Designing an antibody Fv against a Lentisphaeria ferredoxin domain protein

The target was a (2Fe-2S) ferredoxin domain-containing protein from Lentisphaeria, possibly just one domain of it.

Target sequence: MKHTIVICMGSSCFARGNKRNLKIIEEYLAGHRIDCTLTGRGCVGKCRTGPNLSIDGENFERVDSESLIDLLEAKLKER

Starting Fv: VH: QITLKESGPTLVKPTQTLTLTCTFSGFSLEDPDAALSWIRQPPGKALEWLASIYGAVVTIYNPSLKSRLTVTKDTSKNQVVLTMTNMDPVDTATYYCAREKDRVFLYWGQGTLVTVSS VL: DIQMTQSPSSLSTSVGDRVTITCRASQDIEDDLAWYQQKPGKAPKLLIYDASTLHSGVASRFSGSGSGTDFTFTISSLQPEDVATYFCQQHFNLNRTFGQGTKLEIK

Structure prediction before any mutation:
Amino acid sequence: MKHTIVICMGSSCFARGNKRNLKIIEEYLAGHRIDCTLTGRGCVGKCRTGPNLSIDGENFERVDSESLIDLLEAKLKER
Amino acid sequence: QITLKESGPTLVKPTQTLTLTCTFSGFSLEDPDAALSWIRQPPGKALEWLASIYGAVVTIYNPSLKSRLTVTKDTSKNQVVLTMTNMDPVDTATYYCAREKDRVFLYWGQGTLVTVSS
Amino acid sequence: DIQMTQSPSSLSTSVGDRVTITCRASQDIEDDLAWYQQKPGKAPKLLIYDASTLHSGVASRFSGSGSGTDFTFTISSLQPEDVATYFCQQHFNLNRTFGQGTKLEIK
């Protein structure tokens, strides 16, 4: 199954932790060989809820890099 | 020793689809830190990153061009294919493939000039 | 998008001179900046990444410095083979972007 991840790369989201999250996501996808299109977007009026990302169209706010692996496993390992 | 070489048509008509192949050696795209990228340069102008493929399965596209681009790995191995739809004269450029690590382009192919004209 | 702006657009100087080129990012990119050399009709060649780290095989007369938004590329003593266009590139986020280039010529 081909997944889609959109990560907010607005400067506020990056300052709040999405730079670290991006590195974790890239390493996770490549290491687990997950078929995925990864896209960066600017903030769309949601900077205060950052860090923001979506997985397969489902939005996640205040994404904590400490628990990000658990989120990826929950959303990307299911069939 | 890392080598990359671009191949494909040098002349394309407006609205046609461009398909370019990068043939590479000296690294494996199956390595988790290996990536291959497509970059273009219109004559006399700045470089523009188009797309990257990581670990043979993760794709990343320039968002301004995403609807027109597809990057795939050829199952005959050591080849990556770029497809770009709806070509226009403004897409005339030299197209490069490159070995990428940590979003830095370490080794480049020689490039192939693609002209889009009637 | 992170916009990268180089200065000057071109310069002409003498063999043996010190050359300085600057690159400015539209936002803080830490030290995630690369420099490339492109000779006429050739592909770019990576010189520097992480603002100041020389890529393998690159001559020691090339150096880079800076962090945040302001970056400097230096050739300590210009050689004839250094005639080229030089580009900076941010590798901070997913949307790899390049500066417009600086054309270096010898008087």

The site combined a helical face (F14, K19, L22, E26, L29, A30), the nearby loop residue M9, and a loop running into a strand (R33 to T39). At the start, heavy-chain CDR-H2 paired backbone to backbone with that strand, while light-chain CDR-L3 covered the hydrophobic surface around target M9. Salt bridges reached target K19, E26 and R33.

All structures and binding effects here were inferred by computation, and none was measured. Numbering is sequential along each chain rather than following an antibody scheme. Each variant was built on and compared with the template, meaning the best design up to that point.

1. With heavy-chain T59I and light-chain L94I included, the Fv was predicted to fall far short of the template. Heavy-chain T59 had hydrogen-bonded to target T37 and paired with the strand, while light-chain L94 had rested against target M9, L22 and L38. No reliable bound structure emerged, so neither mutation could be singled out, and both were dropped.

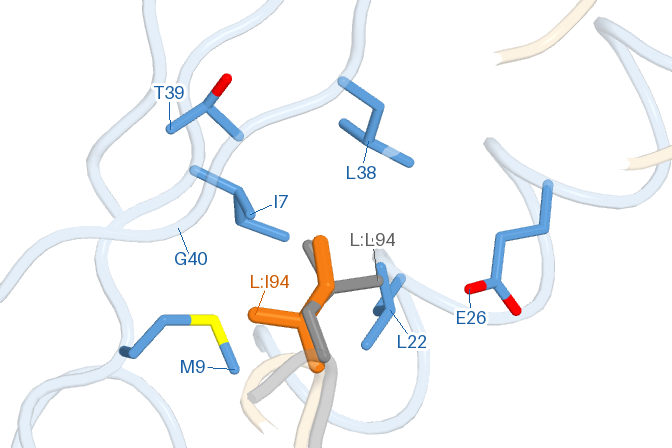
Light-chain L94I near target M9, L22 and L38, with the old side chain in gray, the new one in orange and target residues in blue. Only one of the repeated predictions is pictured each time, with dashes for its possible hydrogen bonds; the text goes by what most predictions agree on, which may be fewer bonds.

2. In silico, the light-chain D32F variant's affinity declined sharply relative to the template. The aspartate had formed a salt bridge with target K19, and the mutant could not be placed on the target with confidence. A bulky, nonpolar ring was probably a poor fit for this charged spot, so the aspartate stayed.

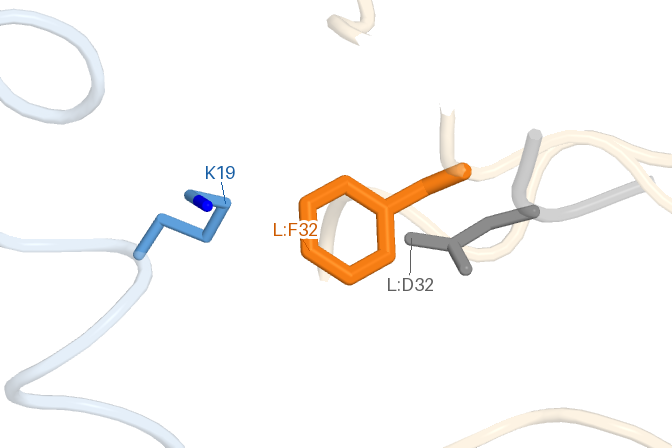
Light-chain D32F beside target K19.

3. The combined heavy-chain E30D and P32L change was neutral for predicted binding. The shorter acid kept the salt bridge to target R33 but lost a backbone hydrogen bond to it. Leucine settled against target A30, which proline had only grazed, and heavy-chain Y54 gained contact with target E26. The extra packing brought no net benefit, and neither mutation was kept.

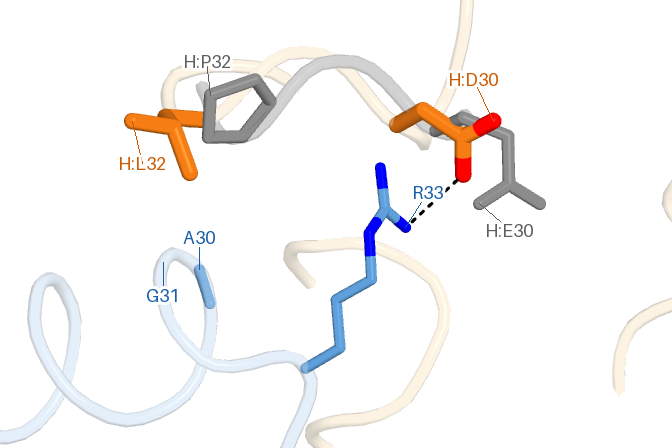
Heavy-chain E30D and P32L with target A30, G31 and R33.

4. Carrying heavy-chain Y54F and T59K, the Fv was expected to outbind the template. Phenylalanine lay against target E26 and A30, whereas tyrosine had hardly reached E26. Lysine preserved the backbone pairing with target C36 and L38 and traded the T37 hydrogen bond for a salt bridge to D35. Light-chain L94 also picked up target T39. Either closer packing or charge pairing could have contributed, and this variant became the template.

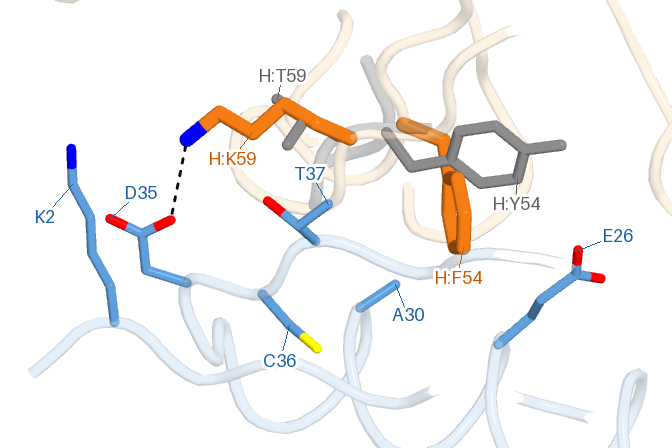
Heavy-chain Y54F and T59K with target E26, A30, D35, C36 and T37.

5. The light-chain N93T variant's computed affinity was on par with the template's. Both small polar side chains touched target M9, suggesting that either could do the job. Heavy-chain V57 lost its backbone hydrogen bond to target C36, and light-chain L94 lost target T39, without evident cost. Asparagine was retained.

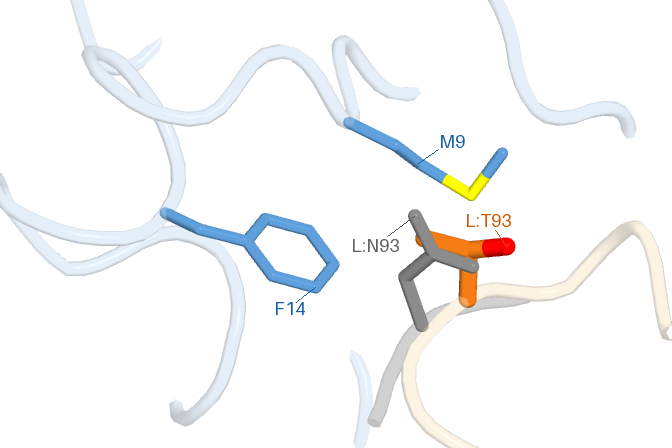
Light-chain N93T next to target M9 and F14.

6. The heavy-chain K59T reversion hurt predicted binding. Threonine recovered its hydrogen bond to target T37 but gave up the D35 salt bridge, and heavy-chain V57 lost its backbone bond to target C36. Because heavy-chain F54 was still present, this comparison showed that lysine had an advantage of its own over threonine, plausibly from its longer reach along the strand. Lysine stayed.

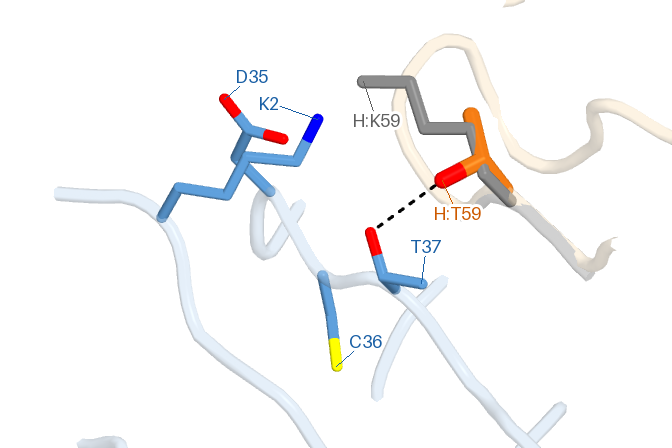
Heavy-chain K59T alongside target D35, C36 and T37.

7. With heavy-chain V58W and Y61W in place, the Fv was predicted to underperform the template by a wide margin. Valine had contacted target L29, and tyrosine target T37. The variant gave no dependable complex to inspect. Large indole rings may have crowded the strand pairing, although their separate effects were unknown. Both were discarded.

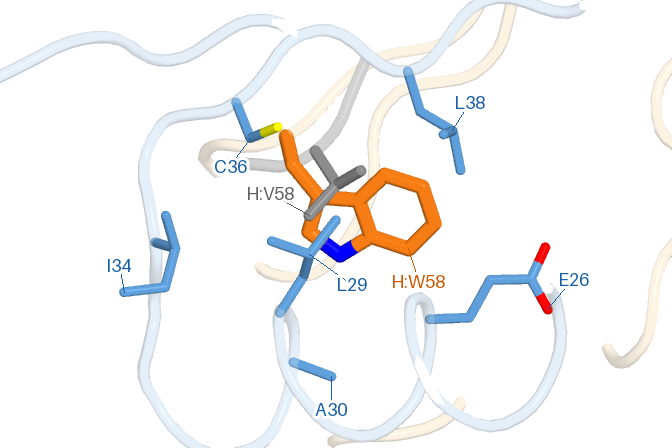
Heavy-chain V58W among target E26, L29, I34, C36 and L38.

8. Modelled affinity for the variant with heavy-chain V58M and light-chain I29E fell far below the template's. Methionine kept target L29 and added E26, but heavy-chain F54 lost target E26 and A30, and heavy-chain V57 lost its backbone bond to target C36. Light-chain position 29 made no consistent target contact in either form. Methionine may have displaced its neighbours, or glutamate may have unsettled CDR-L1, where this position usually points inward. The template stood.

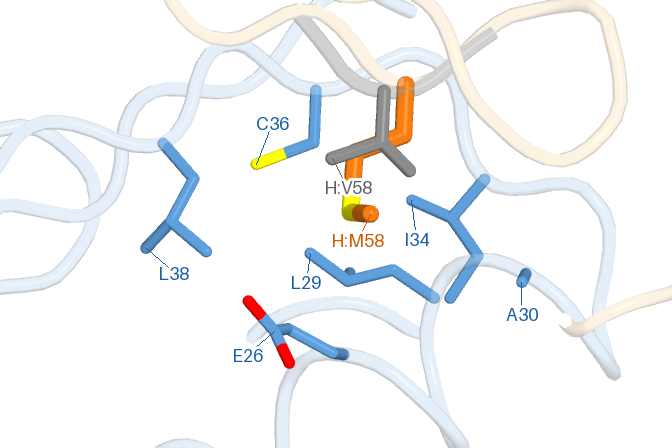
Heavy-chain V58M among target E26, L29, A30 and L38.

9. The heavy-chain K59R plus light-chain E30Y change weakened predicted binding. Arginine maintained the target D35 salt bridge and the strand pairing, but brought its positive charge close to target K2. Light-chain E30 had formed salt bridges with target R16 and K19 in the template, whereas tyrosine found no lasting partner. Repulsion and lost attraction were both plausible causes, and neither mutation was carried forward.

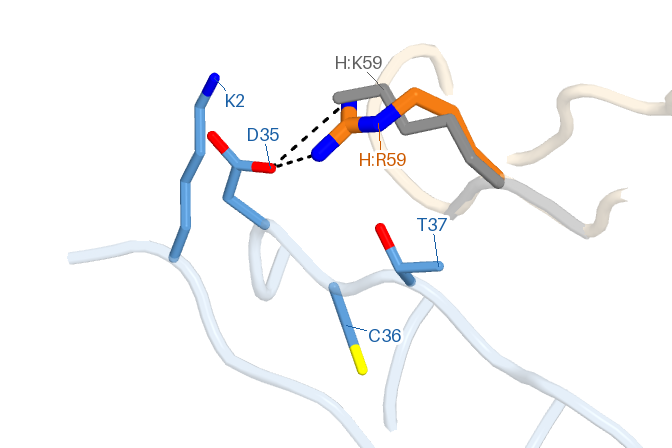
Heavy-chain K59R with target K2, D35, C36 and T37.

10. With heavy-chain K59M and light-chain D32Q included, the Fv was expected to track the template closely. The salt bridges these positions had made to target D35 and K19 disappeared, as did heavy-chain V57's contact with D35. However, the strand pairing survived, and heavy-chain V58 gained target L38. Neither charge seemed indispensable in this combination, perhaps because methionine kept lysine's long, unbranched shape and glutamine remained polar. The template was unchanged.

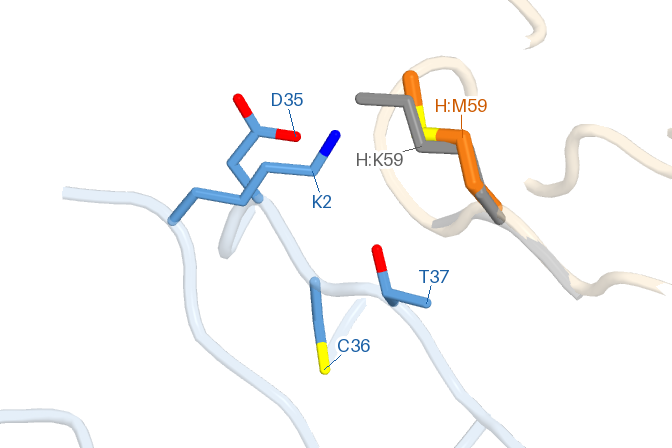
Heavy-chain K59M beside target K2, D35, C36 and T37.

11. In silico, the variant with heavy-chain E30D alone had about the same affinity as the template. Glutamate had formed a salt bridge with target R33, whereas the shorter aspartate now only brushed it. That ion pair apparently contributed little, as is common where water competes for the charges. Glutamate was retained.

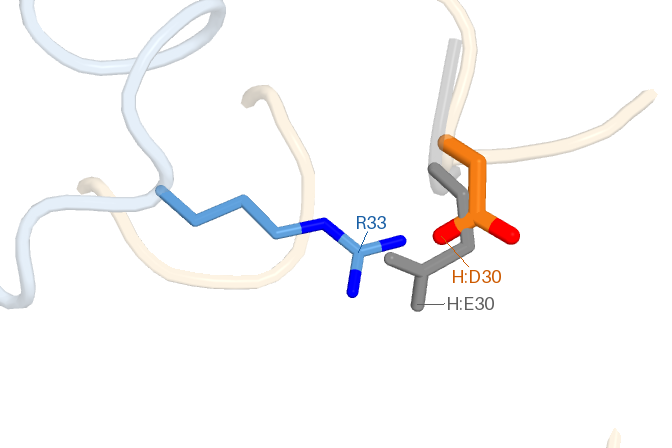
Heavy-chain E30D near target R33.

12. The light-chain F92Y change helped predicted binding. In the template, phenylalanine had leaned on target K19, while tyrosine engaged both F14 and K19. A ring with a polar tip plausibly suited a surface shared by an aromatic residue and a lysine, although no hydrogen bond from the hydroxyl was identified. This mutation joined heavy-chain Y54F and T59K in the template.

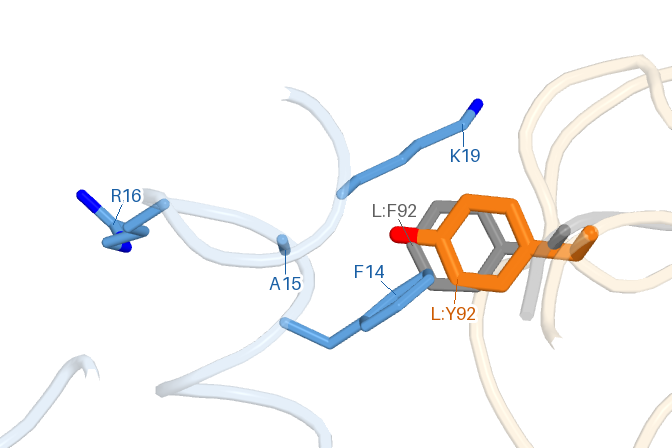
Light-chain F92Y with target F14, A15, R16 and K19.

13. As long as it carried light-chain Y92W, the Fv was predicted to bind less well than the template. Tryptophan met target F14 and K19 just as tyrosine had, so the contacts did not explain the decline. The larger ring may simply have fitted less comfortably. Tyrosine stayed.

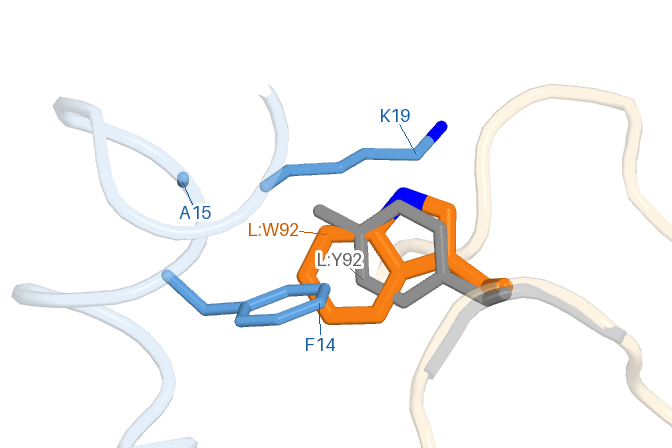
Light-chain Y92W against target F14, A15 and K19.

14. The heavy-chain G55V variant's computed affinity declined relative to the template. Valine made fuller contact with target A30 than glycine had, and heavy-chain I60 gained target L38, so lost packing was not the explanation. Glycine allows backbone angles that valine resists, and the CDR-H2 turn may have needed that freedom. Glycine was kept.

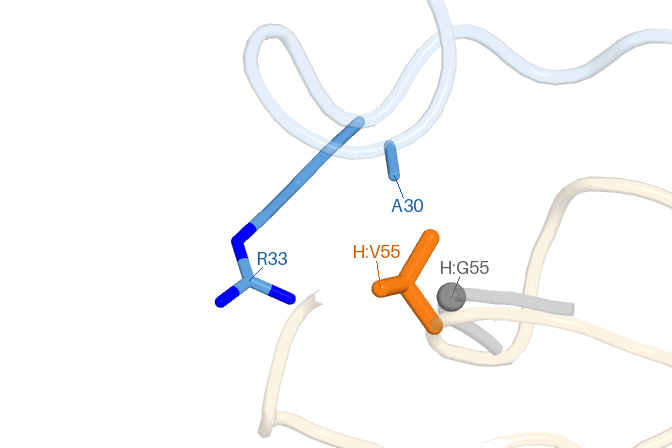
Heavy-chain G55V near target A30 and R33.

15. The light-chain L94W change severely hurt modelled binding. Leucine had nestled among target M9, L22 and L38, and no credible bound arrangement was found with tryptophan. This hydrophobic patch probably had room for leucine's particular shape but not for a broad, rigid ring. Leucine remained in the template.

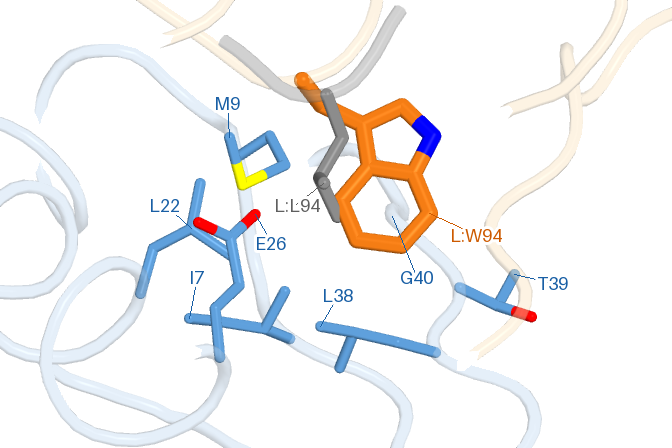
Light-chain L94W among target I7, M9, L22 and L38.

16. With heavy-chain V57Y, the Fv was expected to bind about as well as the template. Valine had touched target R33, I34 and D35, and tyrosine kept only R33 of these. The backbone hydrogen bond to target C36 persisted, suggesting that this position could change side chain without disturbing the strand pairing. The mutation was not adopted.

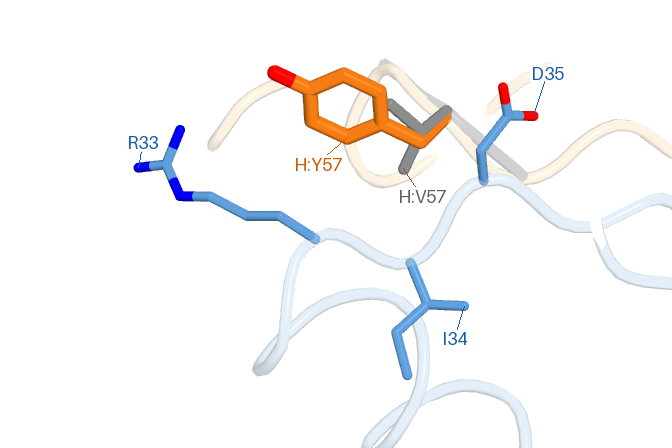
Heavy-chain V57Y beside target R33, I34 and D35.

17. In silico, the light-chain Y92I and N95D variant's affinity was level with the template's. Isoleucine still covered target F14 and K19, and aspartate touched target M9 as asparagine had. An aromatic ring was therefore apparently not essential at light-chain position 92, at least in this pairing, though offsetting effects could not be excluded. Neither mutation was kept.

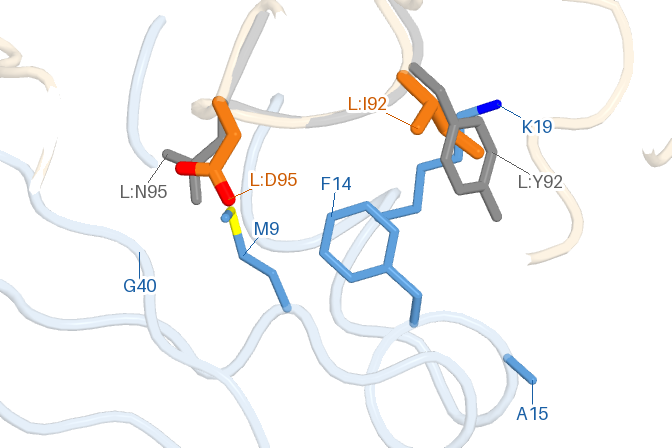
Light-chain Y92I and N95D with target M9, F14 and K19.

18. The heavy-chain P32L plus F54K change improved predicted binding. Leucine covered target A30 and G31, where proline had scarcely reached A30. Lysine gave up phenylalanine's contact with A30 but stayed against target E26 and added a salt bridge to it. Heavy-chain V58 gained target L38, while heavy-chain V57 lost target D35. P32L had brought no gain in variant 3, so the benefit may have depended on the pairing, with leucine taking over A30 while lysine matched the acid. Both mutations were kept.

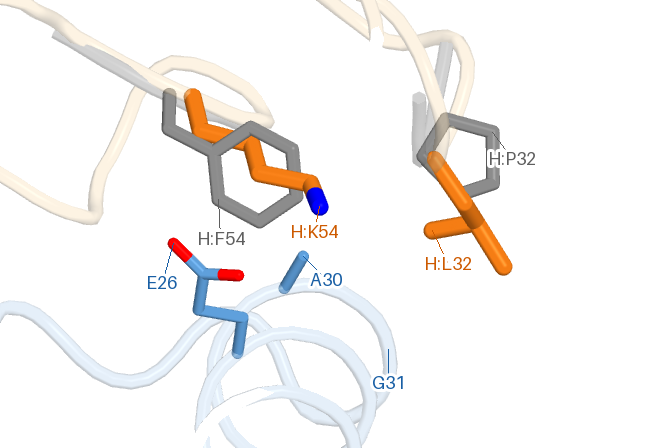
Heavy-chain P32L and F54K with target E26, A30 and G31.

Variant 18 was the best design overall, with a confidently modelled interface and far better predicted binding than the starting Fv. It differed from the start by heavy-chain P32L, Y54K and T59K and light-chain F92Y.

Final Fv: VH: QITLKESGPTLVKPTQTLTLTCTFSGFSLEDLDAALSWIRQPPGKALEWLASIKGAVVKIYNPSLKSRLTVTKDTSKNQVVLTMTNMDPVDTATYYCAREKDRVFLYWGQGTLVTVSS VL: DIQMTQSPSSLSTSVGDRVTITCRASQDIEDDLAWYQQKPGKAPKLLIYDASTLHSGVASRFSGSGSGTDFTFTISSLQPEDVATYFCQQHYNLNRTFGQGTKLEIK

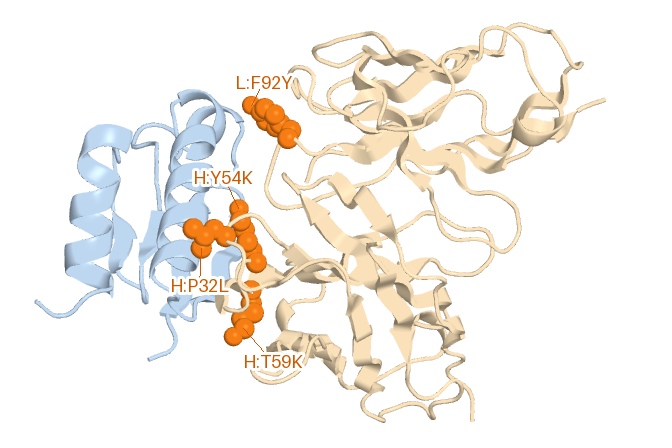
The whole final complex, with the target in pale blue, the Fv in pale orange and side chains that differ from the start as orange spheres.

The predictions favored a binder that paired with the target strand and filled the adjoining hydrophobic patch. Heavy-chain positions 57 and 59 supplied the backbone hydrogen bonds to target C36 and L38. Between them, a compact valine at heavy-chain 58 met target L29 and L38, while light-chain L94 fitted against target M9, L22 and L38.

Around that core, the models favored a long, flexible side chain at heavy-chain 59, with lysine reaching target D35 and methionine tolerated in a double mutant. They also favored heavy-chain K54 together with L32, covering target E26, A30 and G31, and light-chain Y92 over phenylalanine or tryptophan against target F14 and K19. Heavy-chain R103 also paired with target E26 but was never varied. Acidic or polar residues appeared to suit light-chain 30 and 32, facing target K19, while heavy-chain 30 and 57 and light-chain 93 tolerated the substitutions tried.

The predictions argued mainly against added bulk: tryptophan at light-chain 92 or 94, phenylalanine at light-chain 32, and valine in place of heavy-chain G55. Larger residues at heavy-chain 58 and 61, arginine near target K2, and a charge at light-chain 29 were also suspect, although each was tested only alongside another mutation.